# Fitting a minibinder to a neurocalcin-like protein

A lone tryptophan, the only one in the sequence, sits in a binding site rich in aromatic and aliphatic side chains. It belongs to our target, a neurocalcin-like protein from Bilateria, and the partner is a 66-residue helical minibinder.

Target sequence: MGKQSSKLKPETLEDLKTQTNFSDAELLEWYKGFLFECPTGELSVEEFRNIYRKLFPHGNAEKFAEHVFRAFDENRDGKLDFREFMCAVGITSRGTVETKAKLAFRIYDLDKDGYITEHEMTEILKAMYKMTRESHKGGLSAEEKTKEIFMKMDKNQDGNLSMQEFIKGVQTDVSILRLLTSASNTG

Starting binder: GRRRRSPRARFRFSMKELAVELFAILKLFLDRPAQERLVRAFVDMFREDDDEENRRLLRRLRRIAQ

This is the structural model for those sequences.
């Protein structure tokens, strides 16, 4: 497969309009930007890590970026095409609380088995802590915070959070609900 | 201010926005000291750019941090 076509395929455009609620014009402009950054038509995990490493220069965001990339990489080929990238952008900018929570679940579910273990959540928290160089003092360790979360959300106490348990946990946090709904109103 | 119409600038902005919105969702799972450390790291994403979309996203980040 040589160069990616400079023209977005009509069937992909129509699919994305339905999935993301972006207009034709918006999607065509995003496609031009995507191809400028990713001339092959695909964003590699290496490129994604590099972008986030530069965004957080005072820490190491590479591990967090890997987890985010994995959540977007539906076919697990180590590359994101334009469709996968734009679906993720659509969720984060225009998604409901539920679709945003489902995206977060995919980030935590490292092996994609439909459950988050304590180990998986701890690994994501550690990756987030590495995004800054500052020492984590006075707060809970990733392991301690994970146990606290599971005590609140793991209703059957089996050490696993299902998608439903996770989404309900997010939806019952008033401060998160306010932030996810009020951001479009307050600017 | 600077217009955000170039396709490259839109791509770079969307990567910042993605990080901020993921933080909004994931902060549920962070204690307060971790939130404060990460907010400082996120603020650094905006030190070199001064346009209306970046200012709006920074205000969003500060609301998330409260």
């Amino acid at each position: 497969m040589g160069k990616q076509s400079s023209k977005l395929k009509p069937e992909t455009l129509e699919d994305l309009k339905t999935q993301t609620n972006f207009s034709d014009a918006e999607l065509l402009e995003w496609y031009k930007g995507f191809l400028f950054e990713c001339p092959t038509g695909e964003l590699s995990v290496e490129e994604f890590r590099n972008i986030y490493r530069k965004l957080f220069p005072h820490g190491n965001a590479e591990k967090f970026a890997e987890h985010v990339f994995r959540a977007f990489d539906e076919n697990r080929d180590g590359k994101l095409d334009f469709r996968e990238f734009m679906c993720a952008v659509g969720i984060t900018s225009r998604g409901t609380v539920e679709t945003k929570a489902k995206l977060a679940f995919r980030i935590y579910d490292l092996d994609k088995d439909g459950y988050i273990t304590e180990h998986e959540m701890t690994e994501i928290l550690k990756a987030m802590y590495k995004m800054t160089r500052e020492s984590h003092k006075g707060g809970l360790s990733a392991e301690e915070k994970t146990k606290e979360i599971f005590m609140k959300m793991d209703k059957n106490q089996d050490g696993n959070l299902s998608m439903q348990e996770f989404i309900k946990g997010v939806q019952t946090d008033v401060s998160i609900l306010r932030l996810l709904t009020s951001a479009s109103n307050t600017g | 201010g600077r217009r955000r119409r170039s396709p490259r600038a839109r791509f770079r902005f969307s990567m910042k926005e993605l990080a901020v919105e993921l933080f909004a969702i994931l902060k549920l799972f962070l204690d307060r000291p971790a939130q404060e450390r990460l907010v400082r790291a996120f603020v650094d994403m905006f030190r070199e750019d001064d346009d209306e979309e970046n200012r709006r996203l920074l205000r969003r980040l500060r609301r998330i941090a409260q």

The structures here are models, and every effect on binding is a prediction drawn from them, not a measurement. Each mutant is built on and compared with the reference, meaning the best design so far. Substitutions always refer to the binder.

## 1. R8N, L22V, D31S, R37K

If these substitutions are introduced, binding is predicted to weaken sharply. In the reference, binder R8 forms a salt bridge with target E37, and L22 rests against target V68. Binder D31 hydrogen-bonds to the backbone of target L140, and binder R37 to target H136. Every replacement is shorter and may fall out of reach, but the mutant has no reliable placement to confirm this.

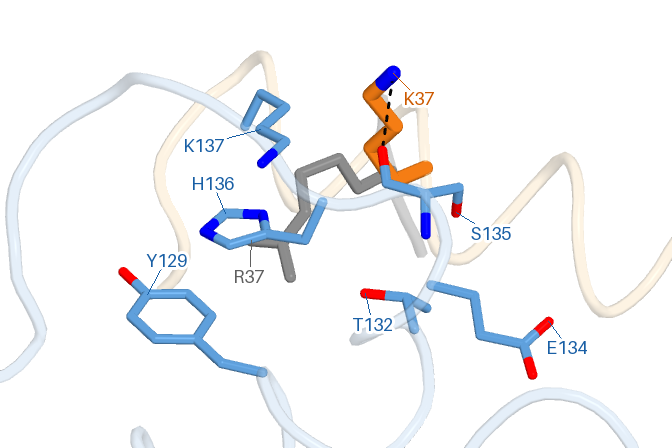
R37K near target T132, E134 and H136, with the old side chain gray, the new one orange and target residues blue. Throughout, dashed lines are the polar contacts of just the one model drawn; the description keeps to bonds found in a majority of the models.

## 2. L18N

Relative to the reference, L18N makes for a better predicted binder. The leucine in the first helix lies against target F72 and T92. Asparagine keeps touching F72 and adds a hydrogen bond to T92, while binder L22 also reaches that threonine. A small amide probably suits this polar spot in a greasy surface. L18N is carried forward.

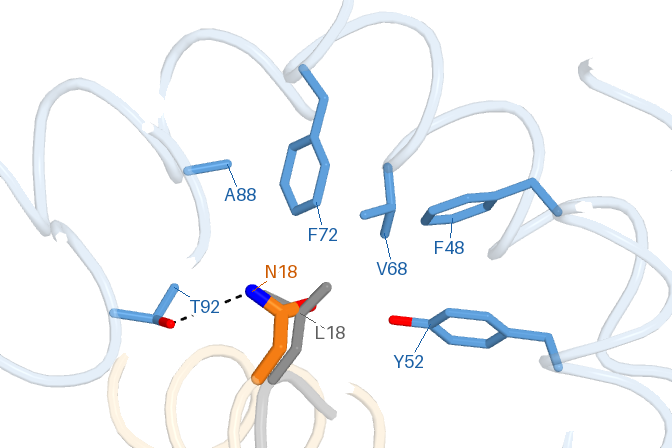
L18N with target F72, A88 and T92.

## 3. F29Y, D31E, R40Q, R56I

The binder is altered by these four substitutions, and its modelled grip loosens greatly. The pose shifts. Loop residue 29 leaves target Y108, M121 and I149 and moves toward V170 and I176. Binder E31 loses the backbone bond to target L140 and nears the like-charged E148, and Q40 gives up the salt bridge to target E134. Position 56 had little contact to lose.

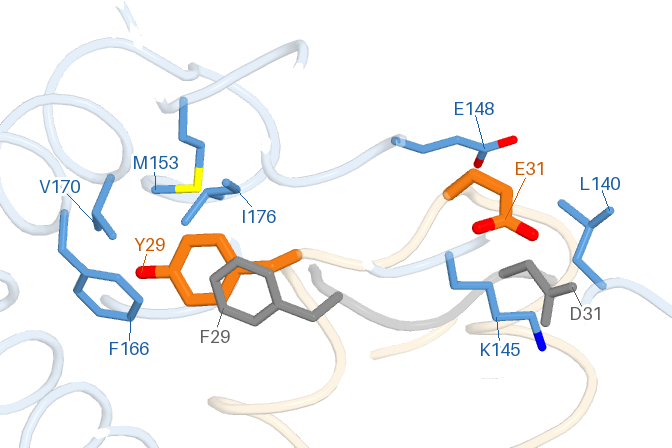
F29Y and D31E with target L140, E148, F166 and V170.

## 4. A24V, D31L

In this mutant, predicted recognition of the target is far poorer than in the reference. Binder A24 only grazes target I176 and L180, whereas D31 bonds to the target backbone, which a leucine side chain cannot do. That loss is a plausible cause, though no trustworthy pose emerges and the valine may contribute.

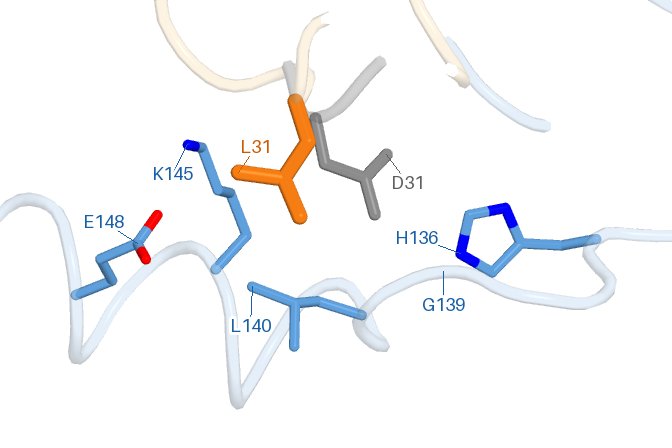
D31L laid onto the earlier design's pose, near target G139, L140 and K145.

## 5. K27N, D31E, F42Y, E53M

There is reason to expect that this combination makes binding much weaker. In a shifted pose, binder E31 again lacks the bond to target L140 and sits near E148, where repulsion is likely. Binder N27 loses the lysine's contact with target I176, and Y42 keeps target F56 but trades M131 for T132. Position 53 makes no lasting contact either way.

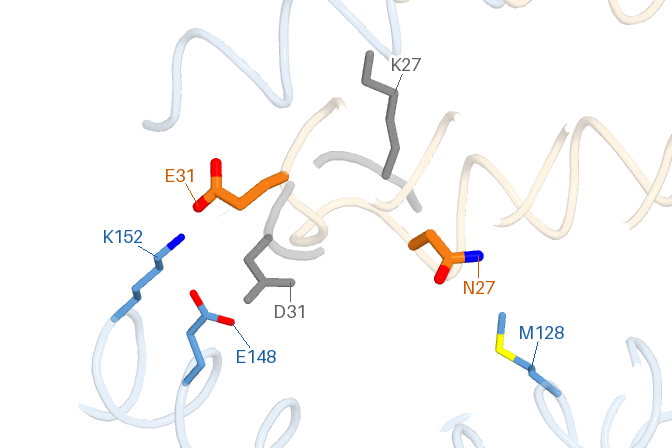
D31E and K27N near target M128 and E148, with the old binder laid onto the new pose.

## 6. N18E, F29M, F42Y, E53M

With these substitutions, predicted binding drops steeply, and the model cannot settle on a pose. N18E puts a charge beside target F72. F29M removes a rigid ring from among target Y108, M121, I149, M153 and F166. Either could be costly, as could the hydroxyl that F42Y adds near target F56 and M131.

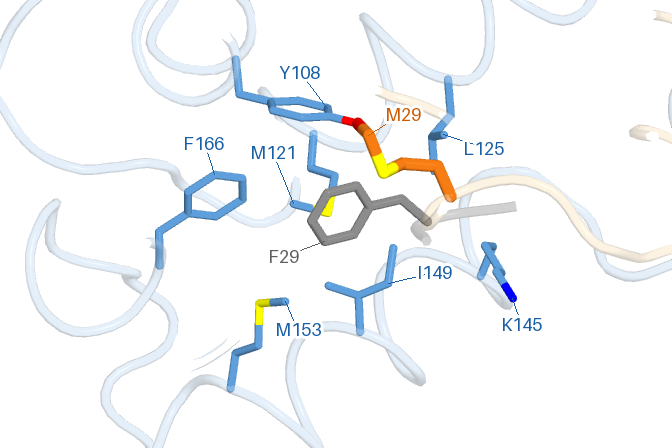
F29M with target Y108, M121, I149 and F166.

## 7. R47Y

If R47Y is introduced, binding is expected to stay about the same. The arginine in the second helix merely brushes target H58, and the tyrosine finds no stable partner, so this position seems peripheral. The reference keeps R47.

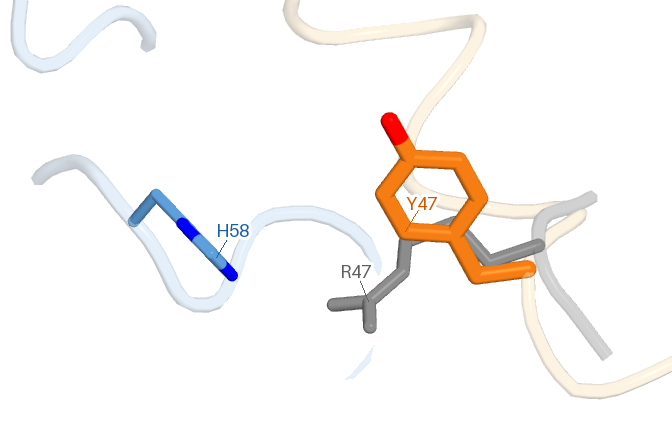
R47Y beside target H58.

## 8. R12M, S14L

Relative to the reference, this pair gives a stronger predicted binder. Binder S14 touches only the target's tryptophan, W30, while leucine extends to target F85, M86 and V89 as well. Binder M12 gives up a salt bridge with target E37, but sheds a like-charge encounter with target K54 and lies against that lysine and I51. Both plausibly bury more nonpolar surface, although neither is tested alone. Both are carried forward.

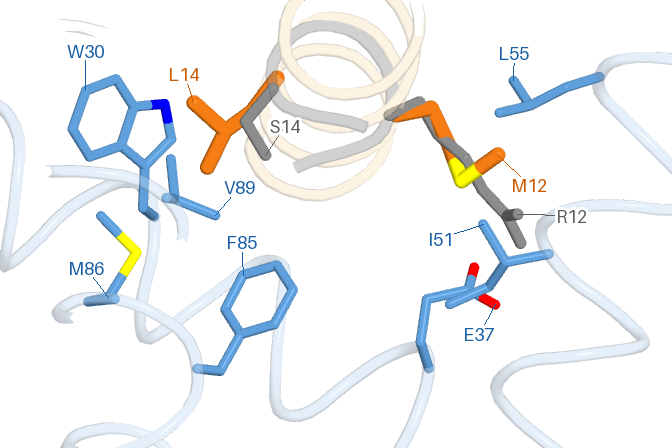
S14L and R12M with target W30, E37, I51, F85, M86 and V89.

## 9. R2P, L28P, A41P, F46L

The binder takes on these four substitutions, and its computed grip tightens. Loop residue 28 keeps target I176 and swaps V170 and D173 for L179. Nearby, binder L26 gains target I107 and F29 gains I176. Binder P41 settles against target F56 and T132, which alanine hardly reached. Positions 2 and 46 stay clear of the target. Proline may help by restraining the backbone, but the credit cannot be divided. All four join the reference.

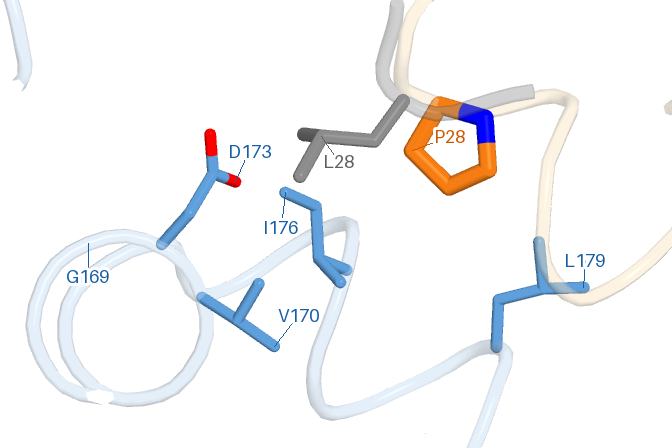
L28P with target V170, D173, I176 and L179.

## 10. D31F

In the D31F mutant, modelled recognition is poorer than in the reference. The ring lies along target K145, E148 and I149, but the backbone bond to target L140 is gone. Far away, binder L14 loses target M86 and V89. This lone substitution suggests that added nonpolar contact does not repay the loss of the aspartate's hydrogen bond.

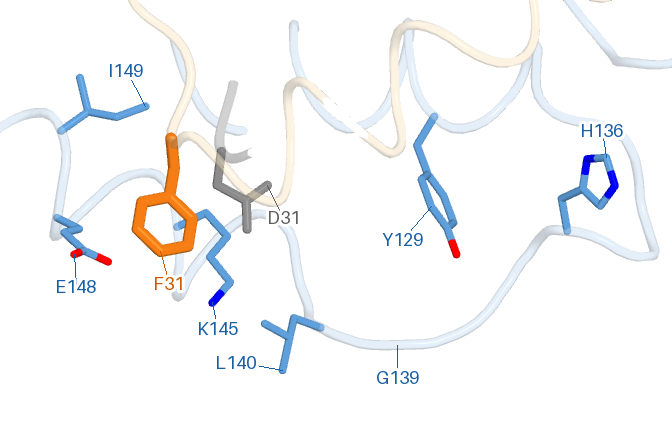
D31F with target L140, K145, E148 and I149.

## 11. P28F, D44N

This pair can be expected to make binding weaker. Binder F28 reaches target F166 and V170 but leaves L179, while neighboring F29 moves off target I176 toward M121 and M153. Binder D31, though unchanged, loses target L140, so the bulky ring may be rearranging the loop. D44N removes only a faint contact with target H58.

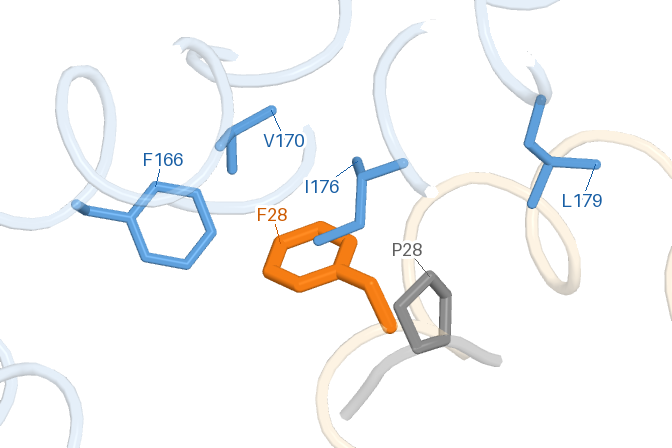
P28F with target F166, V170, I176 and L179.

## 12. A24E, K27M, L38D, L57F

What happens to predicted binding here is that it falls a long way. Binder L38 nestles against target M128, Y129 and T132, and aspartate holds none of them, as might be expected of a charge on a largely nonpolar patch. Binder E24 reaches target A183 and M27 reaches M128, while position 57 stays out of contact. In the loop, L30 loses target M128 and D31 loses target L140.

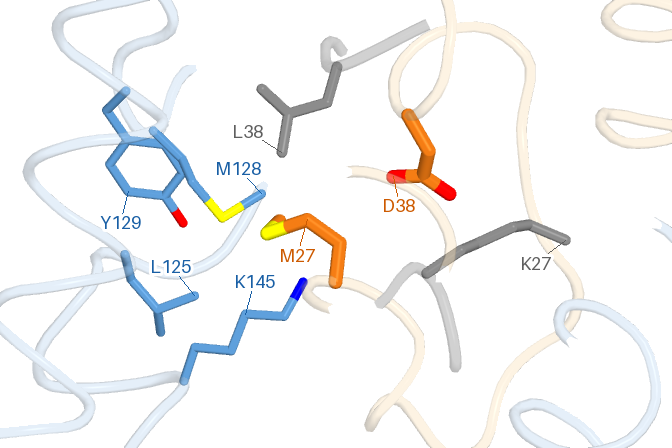
L38D and K27M near target M128 and Y129, with the old binder laid onto the new pose.

## 13. M12N, E21L, P28V, L30I

If these substitutions are made, binding is predicted to weaken greatly. Binder N12 loses the methionine's contacts with target I51 and K54. Binder L21 adds target S93 and V28 adds L180, but I30 moves from target M128 to L125 and K145. Binder D31 exchanges its bond to target L140 for a salt bridge with K145. The two β-branched residues may distort the loop.

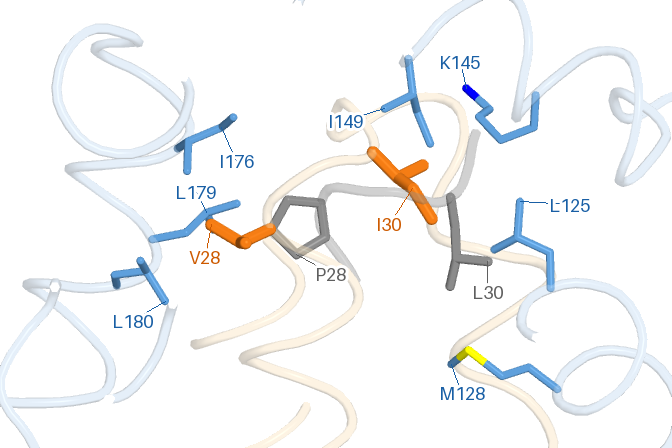
L30I and P28V with target L125, M128, K145, I176 and L180.

## 14. R10Q, L22R, I25L, L26E

Relative to the reference, this mutant is a far poorer predicted binder, with no dependable pose. Binder L22 normally meets target V68 and T92, and L26 sits among target F64, A104, I107, Y108 and M128. Burying charges there is the likeliest problem. I25L is a milder change beside target K100 and A104, and binder R10 only skims the target.

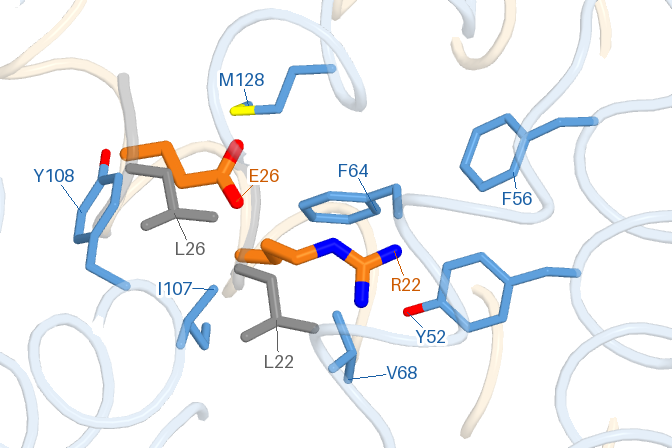
L22R and L26E laid onto the earlier design's pose, with target F64, V68, Y108 and M128.

## 15. L26Y, R37E, D44A, R63A

The binder is changed at these four positions, and its predicted grip slackens greatly. Binder Y26 stays in the leucine's pocket, trading target A104 for I124, but brings extra bulk and a hydroxyl. Binder E37 still bonds to target H136 and finds the backbone of K137, yet loses T132 and E134, whose charge may repel it. Positions 44 and 63 had little or no contact.

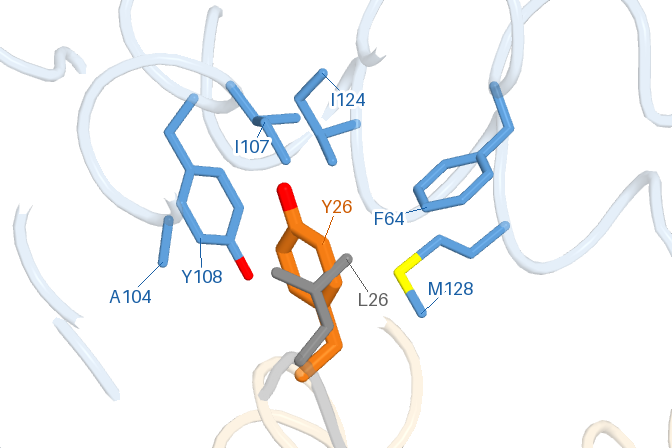
L26Y with target F64, A104, Y108, I124 and M128.

## 16. M12R, P28I

In this mutant, computed recognition is poorer than in the reference. The restored arginine hardly reaches target K54 and L55, where methionine lay against E37, I51 and K54. Binder R8 also loses its salt bridge with target E37. Binder I28 keeps target I176 but not L179, and L30 slips off target M128. Either substitution could be responsible.

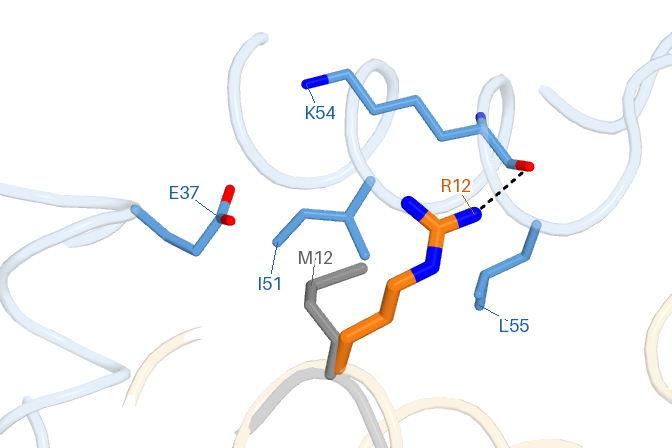
M12R with target E37, I51, K54 and L55.

## What the target wants

The best design is mutant 9, which carries R2P, R12M, S14L, L18N, L28P, A41P and F46L. It is predicted to bind far better than the starting binder, with a confidently modelled interface.

Final binder: GPRRRSPRARFMFLMKENAVELFAILKPFLDRPAQERLVRPFVDMLREDDDEENRRLLRRLRRIAQ

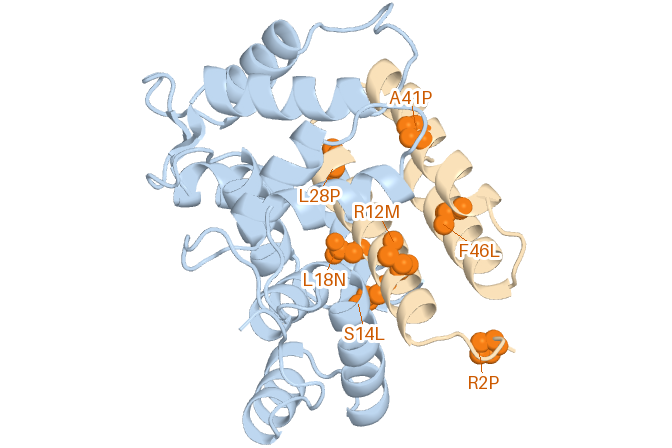
The final complex, with the target pale blue, the binder pale orange and side chains that differ from the start as orange spheres.

The predictions favor a largely nonpolar face on the binder's first helix. F11 and M15 meet the target's aromatic residues, M12 covers target I51, L14 lies by target W30, and L22, I25 and L26 continue the stripe. Position 18 prefers a small amide that can bond to target T92.

In the binder's loop, they favor proline at 28, phenylalanine at 29, leucine at 30 and aspartate at 31 to bond with the backbone of target L140. In the second helix, L38, P41, F42 and M45 supply nonpolar contact. Binder R37 and R40 engage target E134, much as R8 pairs with target E37.

The clearest thing to avoid is replacing binder D31, since every mutant that does so fares worse. Charges at binder positions 22, 26 and 38 and larger or branched residues at 28 also look unfavorable, though that evidence comes only from combined substitutions.